The target was an arsenic metallochaperone ArsD family protein from Romboutsia.

Target sequence: MKKMKIFESAECTVEQTPGAKKDLELMRVHIILSTLRSNGIDVERYNIVYDKSPFIENKKVYMILEDDGIESLPIIVIDDEVVMVGRYPSRGEFAKLLGISKNILINKQNNGILRYLDM

Starting minibinder sequence: SKIPKTLTARILGDDTIILEVTDNPDNSLLNTVFSELYDLGAKIRIVYISNYTVILRVTMSKSAQREFARNIRRKLESDPDVYIPESFYEALN

All structures and binding outcomes described here were predicted computationally, and none was measured.

The first variant, Asn31His+Phe34Met, was modelled with improved binding to the target. In the binder's first helix, His31 kept the contact of Asn31 with target Ile113 and also reached Tyr116, while Met34 lay against the same target residues as Phe34 had: Met27, Ile113, Tyr116 and Leu117. The larger histidine and flexible methionine may have fitted this hydrophobic patch better, although their effects were not separated. Both mutations were carried forward.

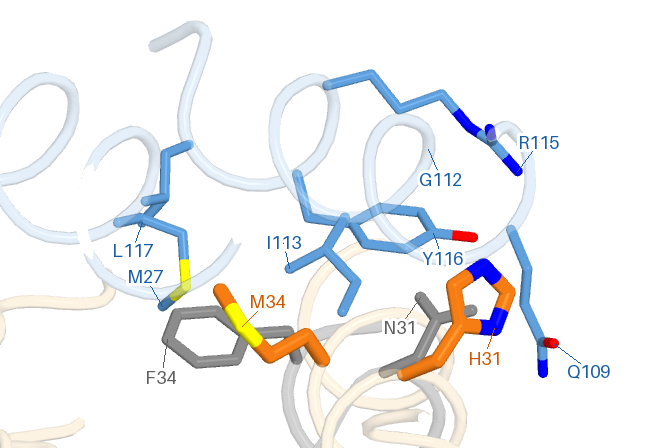
Asn31His+Phe34Met is shown with old side chains in gray, new ones in orange and target residues, including Met27, Ile113, Tyr116 and Leu117, in blue. Here and below, any dashes link polar atoms that lie close in one sampled model; some don't hold up in repeat predictions, and the text doesn't count them.

Ser35Thr+Arg57His gave a much looser predicted binder than the running best. Thr35 preserved the serine's hydrogen bond and packing with target Tyr116. On the fourth strand, however, His57 lost the arginine's hydrogen bond to the backbone of target Val14, suggesting that histidine was too short to reach that loop.

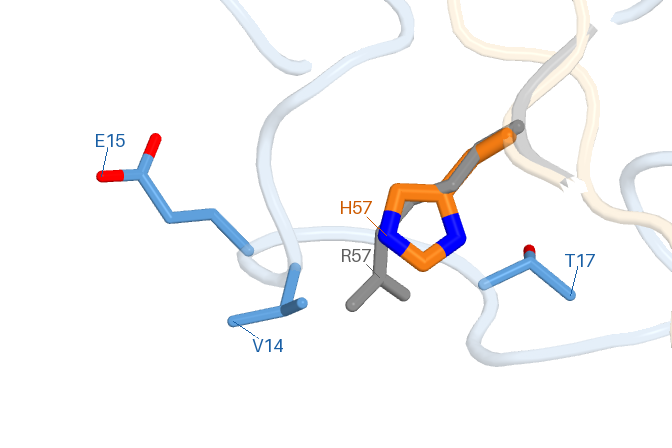
Arg57His is shown with target Val14, Glu15 and Thr17.

Predicted binding strength for Leu12Val+His31Asp seemed about level with the running best, which was retained. Shortening binder loop residue 12 removed its contact with target Val14. Asp31 still touched target Ile113 and replaced the histidine's packing against Tyr116 with a hydrogen bond. Either both changes mattered little or they offset each other.

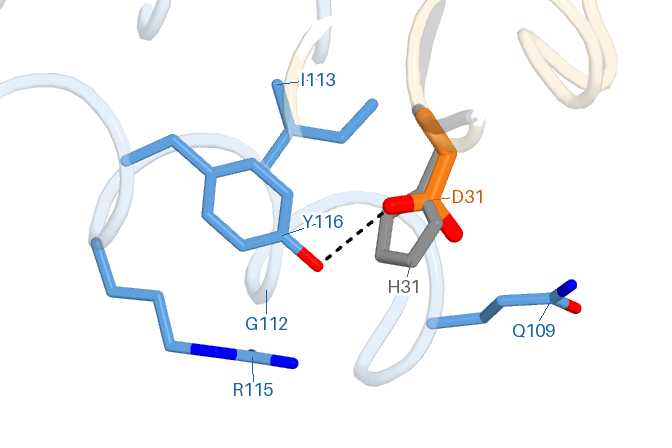
His31Asp is shown with target Ile113, Tyr116 and their neighbors.

Pro25Arg+Tyr48Gln+Arg57Glu was a step backward from the running best in computed binding. In a binder loop, Pro25 had rested on target Ser34, whereas Arg25 only grazed Ser38. On the third strand, Tyr48 had packed against target Asn47 and Tyr50, but Gln48 hardly reached the latter. Glu57 lost the hydrogen bond to target Val14. With contacts eroded at all three sites, no single cause could be assigned.

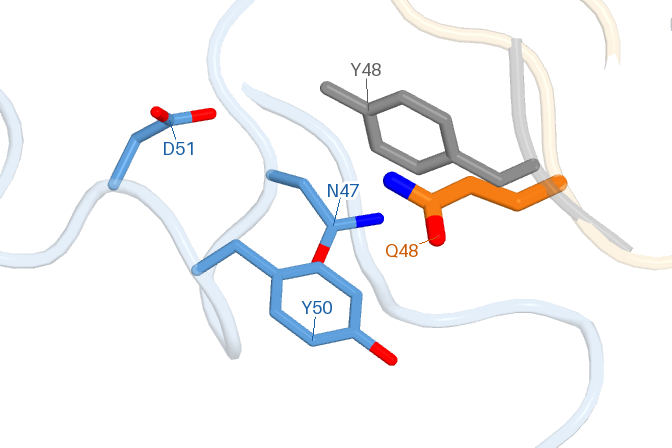
Tyr48Gln is shown with target Asn47, Tyr50 and Asp51.

With Met34Tyr+Tyr38Ile+Arg57Tyr, the complex was expected to form less readily than with the running best. In the helix, position 34 lost contact with target Ile113, and position 38 kept target Tyr116 but lost Met119. Tyr57 did not reproduce the arginine's bond to target Val14. Poorer helix packing, the missing bond or both could have been responsible.

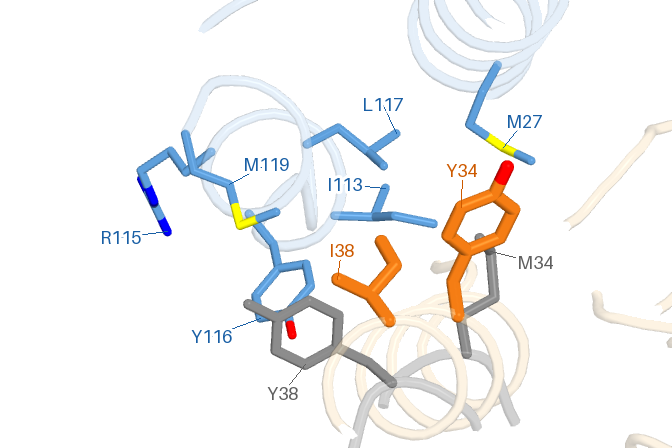
Met34Tyr+Tyr38Ile is shown with target Met27, Ile113, Tyr116, Leu117 and Met119.

For His31Asn+Met34Phe+Tyr38Arg, much weaker binding was computed than for the running best. The first two mutations restored the starting residues, and position 31 no longer touched target Tyr116. Arg38 reached target Tyr116 and Met119, as the tyrosine had, but placing a charge on this largely nonpolar surface may have added to the cost of the reversions.

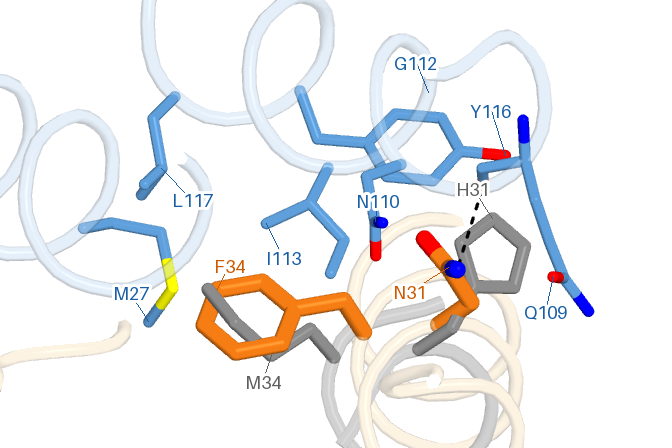
His31Asn+Met34Phe is shown with target Met27, Ile113, Tyr116 and Leu117.

Arg45Leu was modelled with severely impaired binding. Binder Arg45, on the third strand, had formed a salt bridge with target Asp23, hydrogen-bonded to Thr17 and packed against Thr17 and Ala20. Leucine touched only target Gln16. As this mutation stood alone, the result pointed to the importance of the arginine's polar interactions.

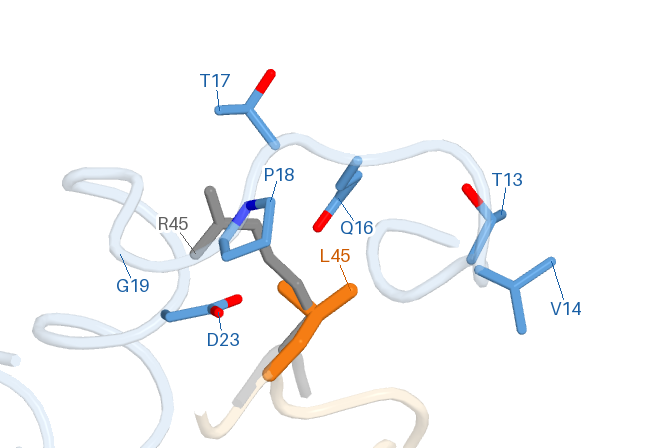
Arg45Leu is shown with target Gln16, Thr17, Gly19 and Asp23.

Asn27Asp+Val47Leu yielded a far looser predicted binder than the running best. Binder loop residue Asn27 had hydrogen-bonded to target His30, Ser34 and Asn110. Aspartate, which lacks the amide's hydrogen-bond donor, kept only His30. On the third strand, Val47 had packed against target Thr13 and Val14, whereas leucine merely brushed Cys12. Either loss could have contributed.

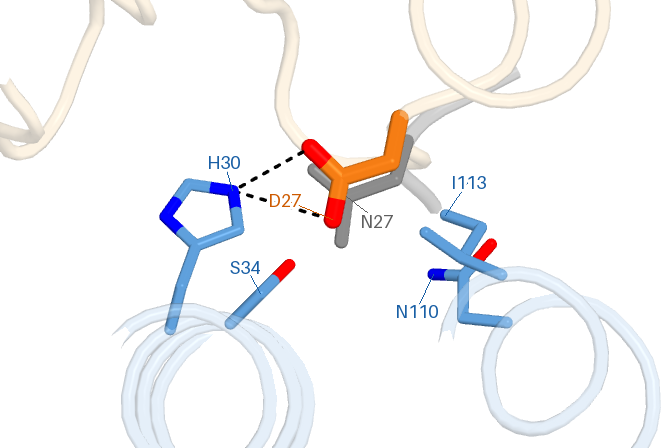
Asn27Asp is shown with target His30, Ser34, Asn110 and Ile113.

Computed binding strength for Arg45Met was lower than for the running best. Methionine lay against target Thr17 and Pro18 but could supply neither the salt bridge to Asp23 nor the hydrogen bond to Thr17. The penalty was smaller than with leucine, perhaps because an unbranched side chain better mimicked the arginine's stem.

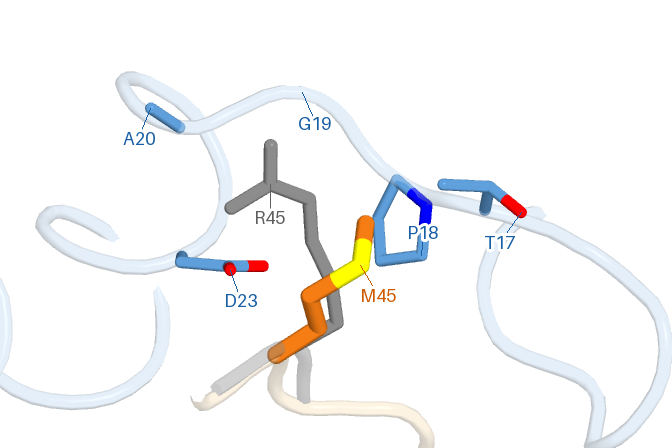
Arg45Met is shown with target Thr17, Pro18 and Asp23.

In terms of predicted binding, Pro25Ser fell behind the running best. The proline's packing against target Ser34 and its backbone hydrogen bond to Asn110 disappeared, and serine made no lasting contact in return. Nearby binder Asn27 also lost its bond to target Asn110, suggesting a less firmly seated loop.

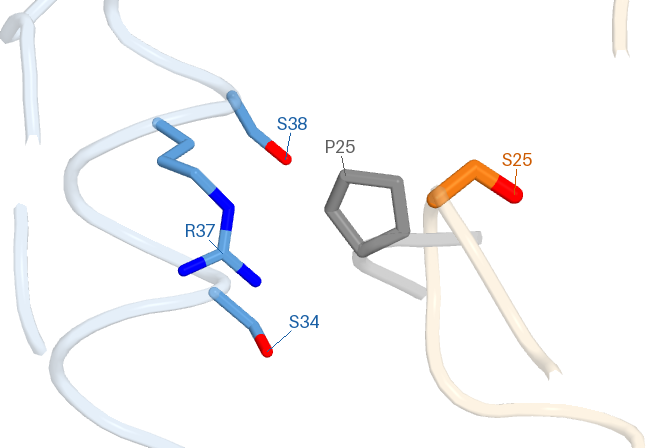
Pro25Ser is shown with target Ser34, Arg37 and Ser38.

With Pro25Asp, the complex was expected to form more readily. Aspartate also gave up the backbone bond to target Asn110, but it stayed against Ser34 and added a salt bridge with Arg37. Binder Tyr52 came into contact with the same arginine. Charge pairing was the likely benefit, since neither serine nor arginine at position 25 could have provided it. This variant became the running best.

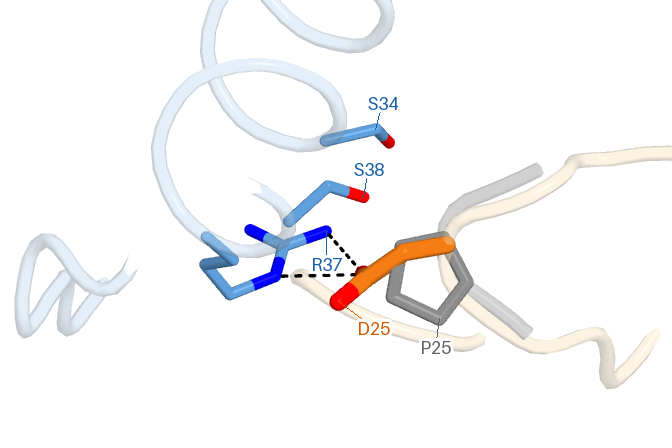
Pro25Asp is shown with target Ser34, Arg37 and Ser38.

For Ser35Arg+Tyr38Phe+Tyr48Arg, tighter binding was computed, and all three mutations were carried forward. Positions 35 and 38 packed against target Tyr116 both before and after, while position 48 kept target Tyr50 and lost Asn47. These contacts did not explain the gain. Elsewhere, binder His31 acquired a hydrogen bond to target Tyr116, and binder Ile49 added packing with target Met27 and Arg45, although other contacts were lost.

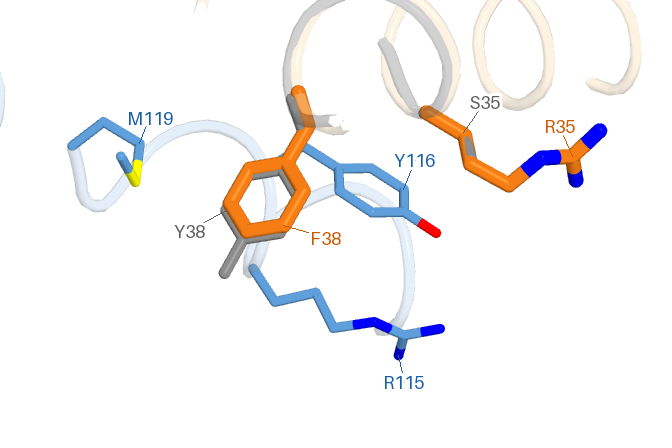
Ser35Arg+Tyr38Phe is shown with target Arg115, Tyr116 and Met119.

Modelling of Arg35Ala+Arg45His+Tyr52Leu indicated greatly impaired binding relative to the new running best. Ala35 still touched target Tyr116, but loop residue Leu52 retained little of the tyrosine's contact with target Arg37. His45 made a hydrogen bond to target Asp23 in place of the salt bridge. The earlier single mutations at position 45 made this a plausible contributor, though not necessarily the only one.

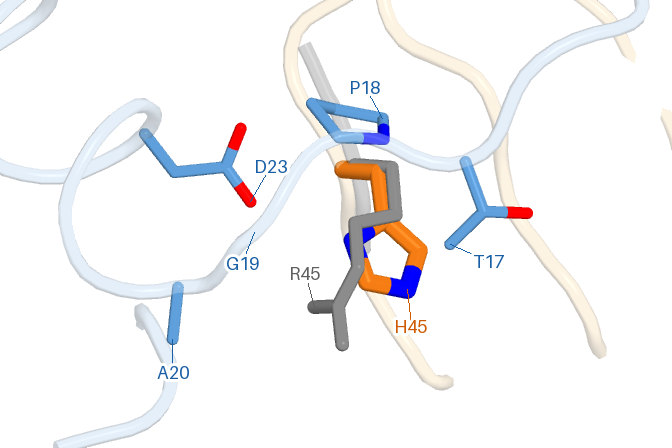
Arg45His is shown with target Thr17, Gly19 and Asp23.

Ile18Val+Asn51Gln produced a looser predicted binder than the running best. On the second strand, the shorter Val18 lost contact with target Val14. Binder loop residue Asn51 had hydrogen-bonded to target Arg37 and the backbone of target Arg45 while touching Glu44. Gln51 engaged only target Arg37, through packing and a retained backbone bond, so its extra methylene may have displaced the amide.

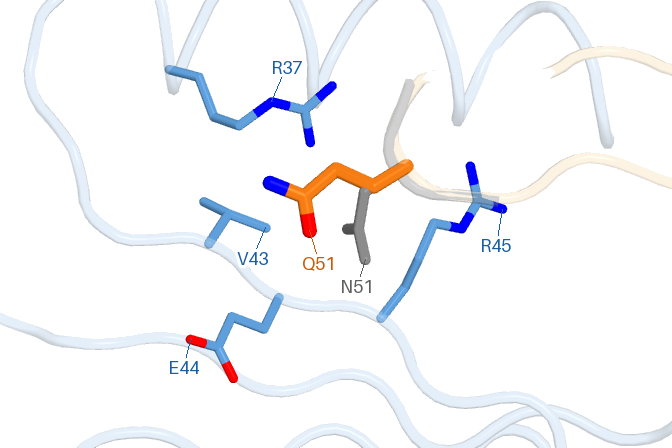
Asn51Gln is shown with target Arg37, Val43, Glu44 and Arg45.

Predicted binding strength for Ile46Leu+Ile49Phe+Arg57His was far lower than for the running best. On the third strand, Leu46 kept the backbone hydrogen bond to target Asp23 but lost Leu26, and the bulkier Phe49 touched the same residues as isoleucine had. His57 lost the arginine's bonds to the backbone of target Val14 and Glu15. Both variants containing Arg57His thus fared very poorly, although neither isolated it.

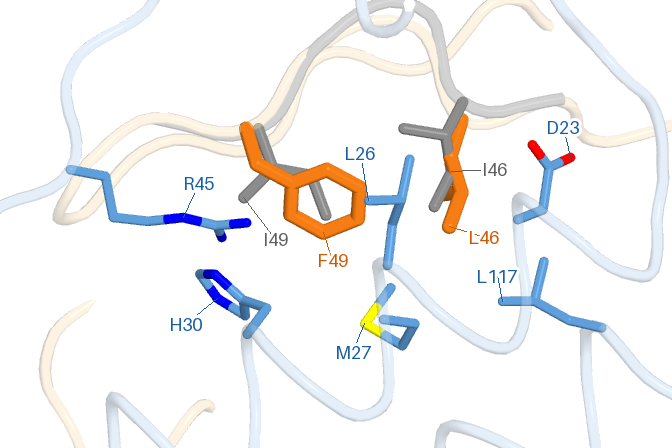
Ile46Leu+Ile49Phe is shown with target Asp23, Leu26, Met27, His30 and Arg45.

Phe38Leu was a step backward from the running best in modelled binding. Leucine kept the contact with target Tyr116 and added Met119, so the local contacts offered no clear explanation. An aromatic ring may have suited target Tyr116 better, and binder Ile44, Ile46 and Val47 also lost contact with target Leu117, Leu26 and Thr13, respectively.

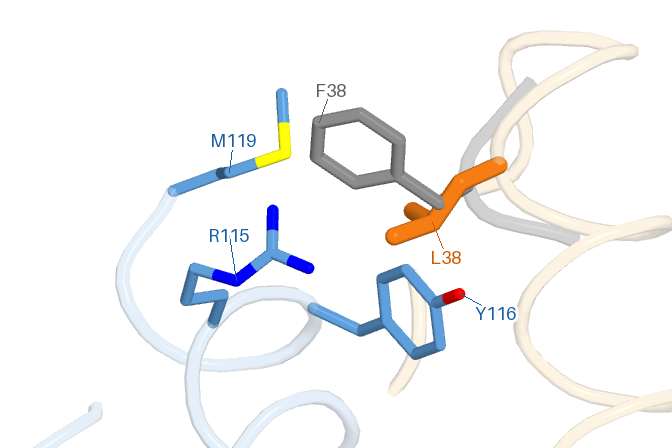
Phe38Leu is shown with target Arg115, Tyr116 and Met119.

The best design overall carried Pro25Asp+Asn31His+Phe34Met+Ser35Arg+Tyr38Phe+Tyr48Arg. It was predicted to bind far better than the starting design, with a confidently modelled interface.

Final sequence: SKIPKTLTARILGDDTIILEVTDNDDNSLLHTVMRELFDLGAKIRIVRISNYTVILRVTMSKSAQREFARNIRRKLESDPDVYIPESFYEALN

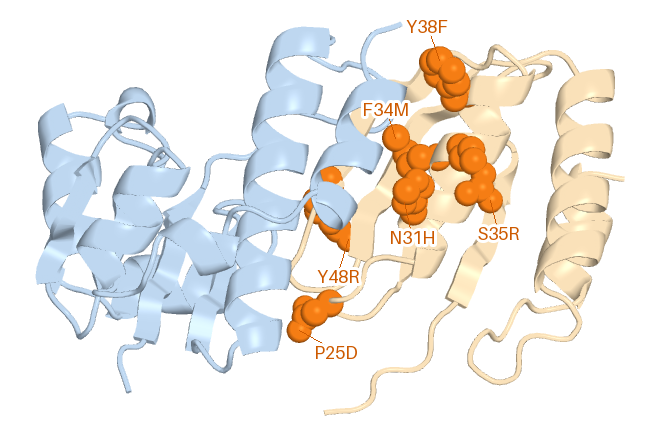
The final complex is shown with the target in pale blue, the binder in pale orange and side chains that differ from the start as orange spheres.

Taken together, the predictions favored a binder that combined nonpolar packing with well-placed charges. The clearest preferences, supported by single mutations, were arginine at binder position 45 opposite target Asp23, aspartate at 25 opposite target Arg37, and phenylalanine over leucine at 38 against target Tyr116. Binder His31 and Met34 were favored as a pair on the target patch around Ile113, Tyr116 and Leu117, and binder Arg35 and Arg48 were supported only together with Phe38.

Combined mutations suggested, less directly, keeping short amides at binder positions 27 and 51 for hydrogen bonds around target His30, Ser34 and Arg37, the β-branched Ile46, Val47 and Ile49 for packing along the binder's third strand, and the long donor Arg57 to reach the backbone of target Val14 and Glu15. The predictions disfavored removing the charge at binder position 45, placing serine at 25 or losing the aromatic ring at 38, and every variant that replaced Arg57 fell behind the running best.